Scientist: An isoleucine sits on a strand in the middle of this site, with charged residues on either side. The target is a 6-pyruvoyl tetrahydropterin synthase family protein from a Candidatus Lokiarchaeota archaeon, and I have an 89-residue minibinder.

Target sequence: MPFTVRISDPRLKFSASHFLYQHDKCSRLHGHNYSVSVELTGELDENFFVIDFYHIKSKLQEIISKLDHAVLLPAKSENIQIIELKTPTNDSDEIDVRFNGKHYVFPKIDTRLLPISATTAELLAEYVYMQLKKNFENYKLRVEIAESEGSIAIYMN

Starting binder: SAIEAAADRALSDAMERAANDEEDNVIYWSNKASTLVYEALGNLELARMFQAAFNKYVREKGLELMSEVTEDDKKEFIELFLKEVEENQ

Colleague: That isoleucine is the target's I83. The binder's second and third helices lie against its strand and the neighbouring R98, while a binder loop reaches the target's K76. Every structure and binding change I describe is a computed prediction, not a measurement.

Scientist: Can you tell me whether R48Y, in the binder's third helix, improves or worsens binding?

Colleague: It is predicted to improve it. R48 sits against the target's R98, putting positive charges together. Tyrosine rests against Q81, I83, D96 and R98 and hydrogen-bonds to D96's side chain and backbone. Relieving repulsion and covering more surface probably both help. This becomes the working design.

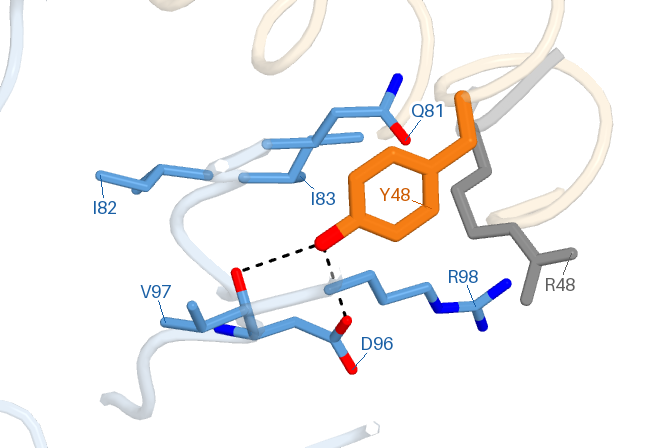
R48Y near target Q81, I83, D96 and R98, with the old side chain gray, the new one orange and target residues blue. Only one of the repeated predictions is pictured each time, with dashes for its possible hydrogen bonds; the text counts only contacts that most of the models share.

Scientist: Does A47G with Y48Q weaken the interaction?

Colleague: Yes, the predicted interaction is much weaker. Position 47 only grazes the target's I83 either way. Q48 hydrogen-bonds to D96 and R98 but covers less surface than tyrosine, and the binder's E45 loses its salt bridge to R98. Glycine may also loosen the helix, so either substitution could be responsible.

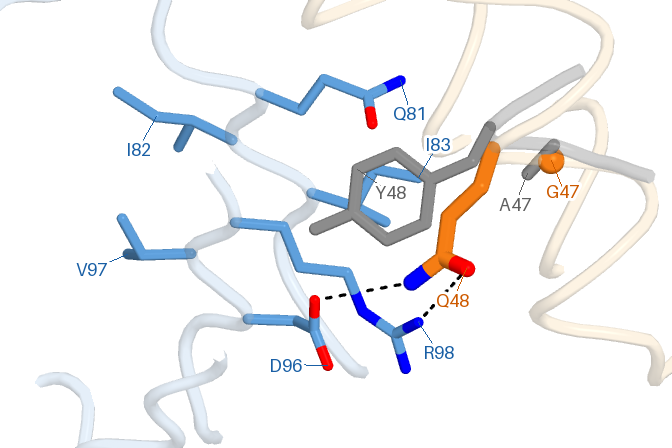
Y48Q and A47G beside target Q81, I83, D96 and R98.

Scientist: I only have budget for variants that improve binding. Does A5E qualify?

Colleague: It doesn't; predicted binding is flat. Position 5 is in the binder's first helix, and neither residue has a lasting contact with the target.

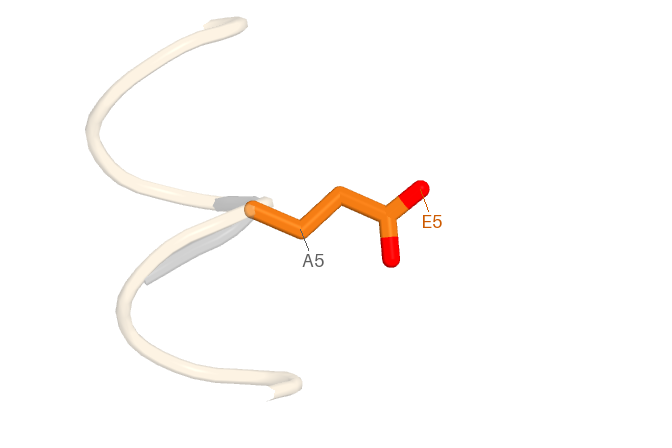
A5E, with no target residue close enough to draw.

Scientist: Would ordering Y28W give me a better binder than I have now?

Colleague: No, an equivalent one is expected. Y28, in the second helix, leans on the target's A75. Tryptophan keeps that contact and also reaches P115, apparently to little benefit. The working design keeps tyrosine.

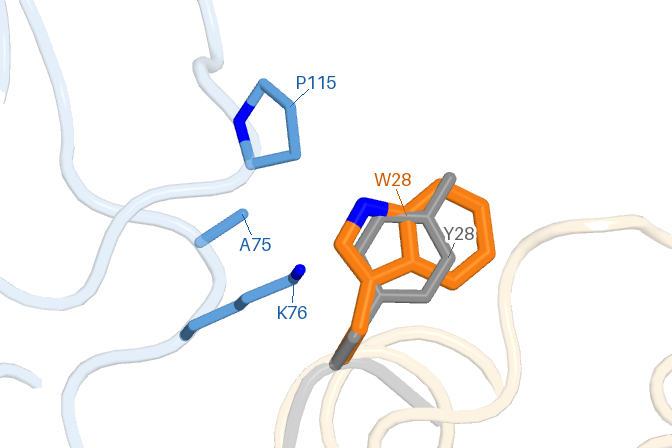
Y28W near target A75, K76 and P115.

Scientist: Does N25D with Y48L improve or worsen binding?

Colleague: Neither; it looks neutral in the prediction. Loop position 25 touches the target's K76 as either residue. L48 gives up the hydrogen bonds to D96 but still lies against Q81, I83 and R98. That suggests packing matters more here than those bonds, though N25D could be masking a loss. Neither is carried forward.

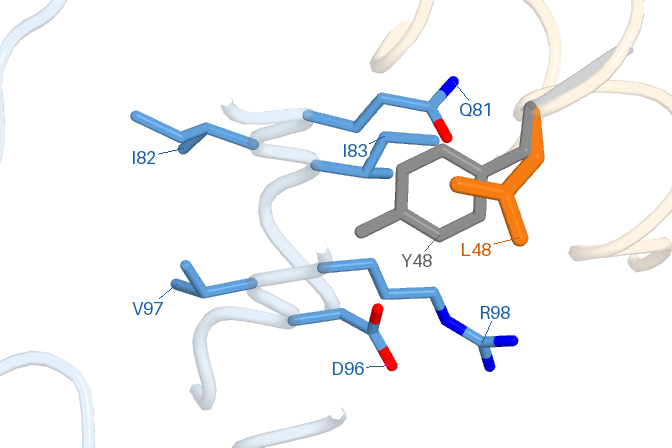
Y48L among target Q81, I83, D96 and R98.

Scientist: Does E39S with A52S weaken the interaction?

Colleague: No, the modelled interaction tightens. E39, at the end of the second helix, only brushes the target's K86 in the working design, and serine there makes no steady contact. In the third helix, A52 hardly reaches the target's Q81, whereas serine's hydroxyl hydrogen-bonds to it. That bond is a plausible reason, but the substitutions come together, and both join the working design.

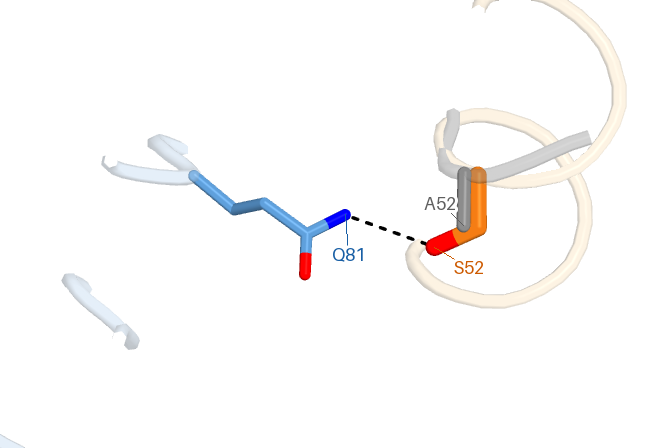
A52S beside target Q81.

Scientist: Does I27E with T35A earn a place in my budget?

Colleague: It doesn't; predicted binding drops sharply. Both are in the second helix. I27 lies against the target's K76 and E78, and glutamate there brings a like charge close to E78. A35 still touches E84 but lacks threonine's hydrogen bond to its backbone. The binder's Y38 also loses contact with I83. Repulsion and the missing bond could each contribute.

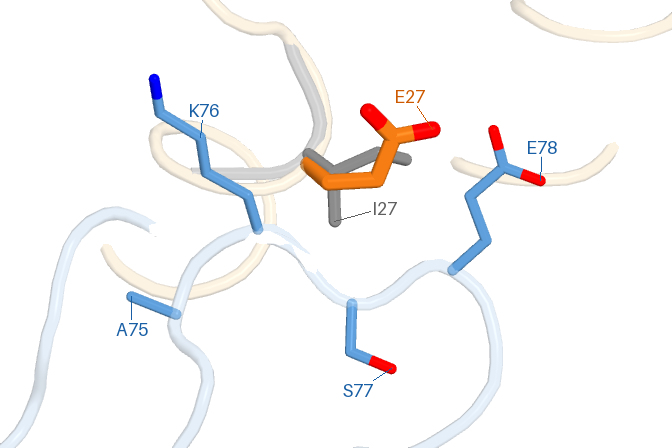
I27E near target K76 and E78.

Scientist: Would ordering Y48E get me a better binder?

Colleague: No, a far worse one is predicted. Glutamate forms a salt bridge with the target's R98, but it also approaches the negative D96 and loses tyrosine's hydrogen bonds there and its packing against Q81. With opposite charges side by side on the target, a charge of either sign at 48 seems to meet repulsion.

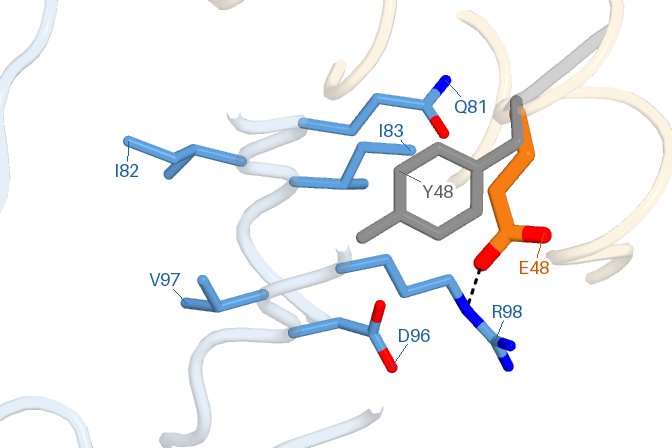
Y48E near target Q81, I83, D96 and R98.

Scientist: Can you tell me whether N31D helps or hurts?

Colleague: It hurts predicted binding greatly. N31, in the second helix, hydrogen-bonds to the backbone of the target's A75, while D31 holds no stable contact. The binder's E23 and N25 also let go of K76, and S34 leaves I83. Aspartate lacks the amide's hydrogen-bond donor, which probably anchors this end of the interface.

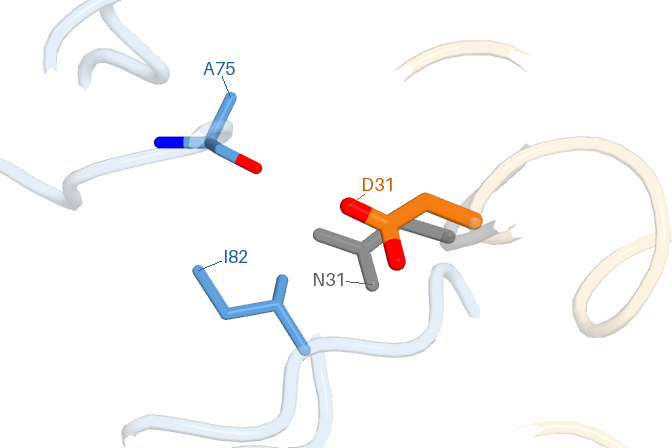
N31D near target A75 and I82.

Scientist: Does E23W weaken the interaction?

Colleague: Yes, it weakens the computed interaction greatly. From the binder's loop, E23 forms a salt bridge with the target's K76. Tryptophan settles against P115 instead, which appears to be a poor exchange for the charge pair.

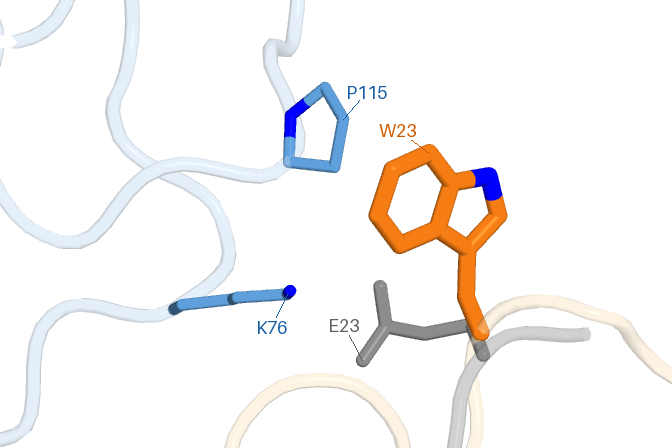
E23W near target K76 and P115.

Scientist: Does T35R with E45Y qualify as an improvement?

Colleague: It doesn't; predicted binding goes far down. R35 gains a salt bridge with the target's E84, but loses the hydrogen bond to its backbone and comes near the positive K86. In the third helix, Y45 gives up the salt bridge to R98 and finds no replacement. I can't divide the loss between them.

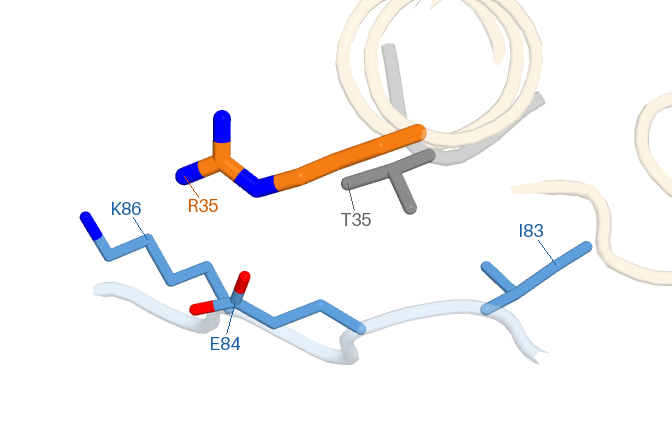
T35R near target I83, E84 and K86.

Scientist: Would A47L be a better binder to order?

Colleague: No, it is predicted to be much worse. A47 only skims the target's I83. With leucine, there is no reliable placement of the binder on the target, so I can't describe new contacts. The larger side chain may simply not fit.

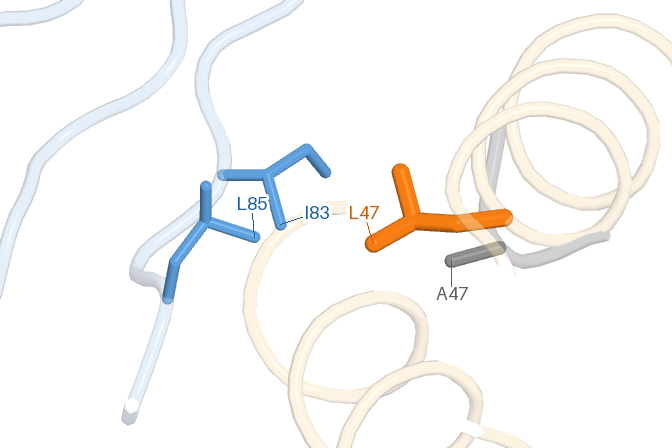
A47L near target I83 and L85.

Scientist: Does E45P with S52A improve or worsen binding?

Colleague: It worsens predicted binding by a wide margin. P45 loses the salt bridge to the target's R98, and proline can distort a helix. Returning to A52 removes the hydrogen bond to Q81. With both changed, this doesn't establish what the serine alone is worth.

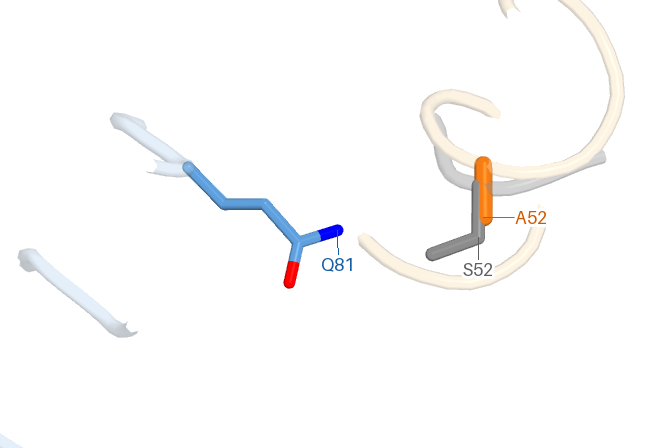
S52A beside target Q81.

Scientist: Does Y38K with Q51A weaken the interaction?

Colleague: Yes, severely, in the prediction. Y38, in the second helix, covers the target's I83 and L85. Lysine still touches both, but a flexible, charged chain probably suits them less than a ring. In the third helix, A51 loses glutamine's hydrogen bonds to Q81 and the I82 backbone, and the binder's S52 loses its bond to Q81 too. Either substitution could be costly.

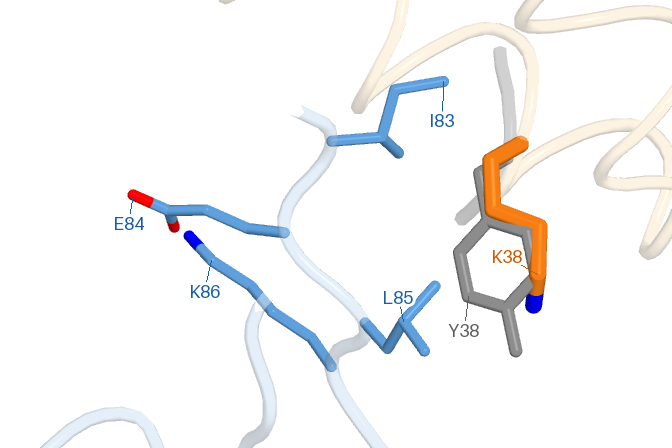
Y38K near target I83 and L85.

Scientist: Should my budget cover E23Q with Y48E?

Colleague: No; expected binding falls steeply. Q23 has only glancing contact with the target's K76 and P115, with no salt bridge. E48 again pairs with R98 while crowding the like-charged D96. Y48E alone already gives a large predicted loss, so this says little about E23Q.

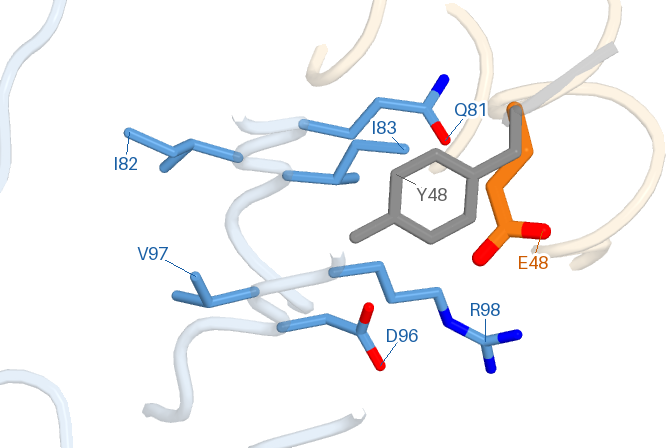
Y48E alongside target Q81, I83, D96 and R98.

Scientist: Would ordering I27L give me a better binder?

Colleague: No, a worse one by prediction, though the drop is not drastic. Leucine touches the target's K76 and E78 just as isoleucine does. However, the binder's N31 loses its hydrogen bond to the A75 backbone and rests against I82. Isoleucine's shape may help hold that neighbour in position.

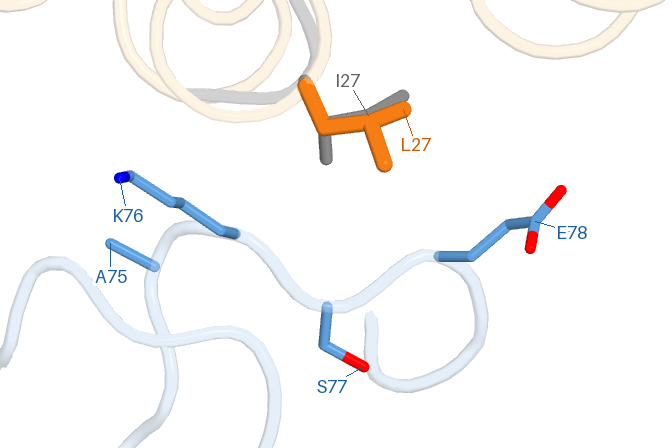
I27L near target A75, K76 and E78.

Scientist: Can you tell me whether E23N with Y38R improves or worsens binding?

Colleague: It makes predicted binding much worse. N23 scarcely reaches the target's K76, and the salt bridge is gone. R38 keeps contact with I83 and L85 and adds a hydrogen bond to the K86 backbone, but brings a charge to a hydrophobic patch. The loss could come from either position.

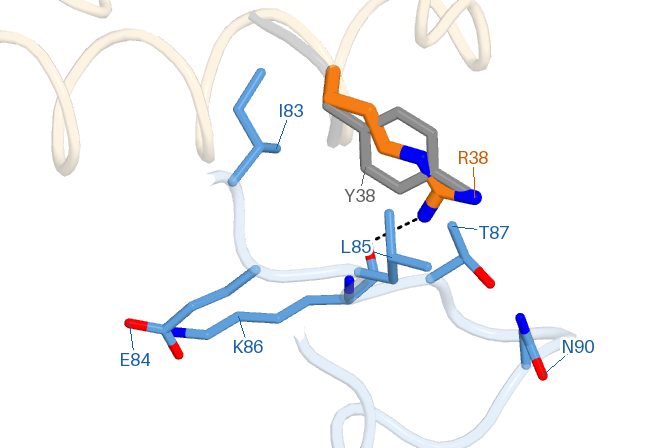
Y38R near target I83, L85 and K86.

Scientist: Does N25K with Y38N weaken the interaction?

Colleague: Yes, the modelled interaction weakens greatly. K25 still touches the target's K76, though both are now positive. The shorter N38 makes only faint contact with I83 and L85. Uncovering that patch is a likely cost, but the lysine may share the blame.

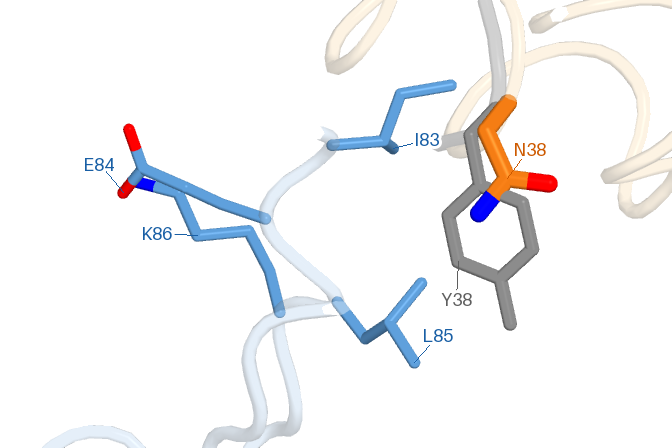
Y38N near target I83 and L85.

Scientist: Which design is best overall?

Colleague: The working design with R48Y, E39S and A52S, which is predicted to bind far better than the start. Its modelled interface is confident and also includes a salt bridge from the binder's K32 to the target's E84.

Final binder: SAIEAAADRALSDAMERAANDEEDNVIYWSNKASTLVYSALGNLELAYMFQSAFNKYVREKGLELMSEVTEDDKKEFIELFLKEVEENQ

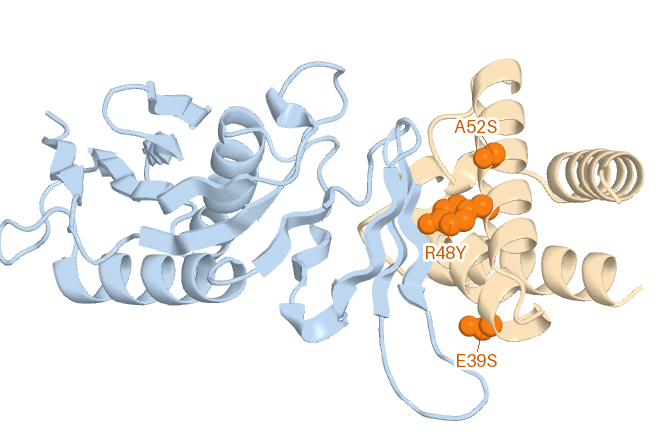
The whole final complex, with the target pale blue, the binder pale orange and side chains that differ from the start as orange spheres.

Scientist: So what does this target want from a binder?

Colleague: The predictions favor a large, uncharged side chain at binder position 48, spanning the target's Q81, I83, D96 and R98. Tyrosine suits it, and leucine may too. They also favor a small alanine at 47 and, toward the target's loop, N31 bonding to the A75 backbone, E23 pairing with K76, and isoleucine at 27.

From paired substitutions, and so less certainly, they favor the binder's Y38 over the target's I83 and L85, T35 and Q51 bonding to the strand's backbone, E45 pairing with R98, and S52 bonding to Q81, alongside S39.

They argue against a charge at 48, bulk at 47, aspartate at 31, and trading a salt bridge or backbone hydrogen bond for some new contact elsewhere.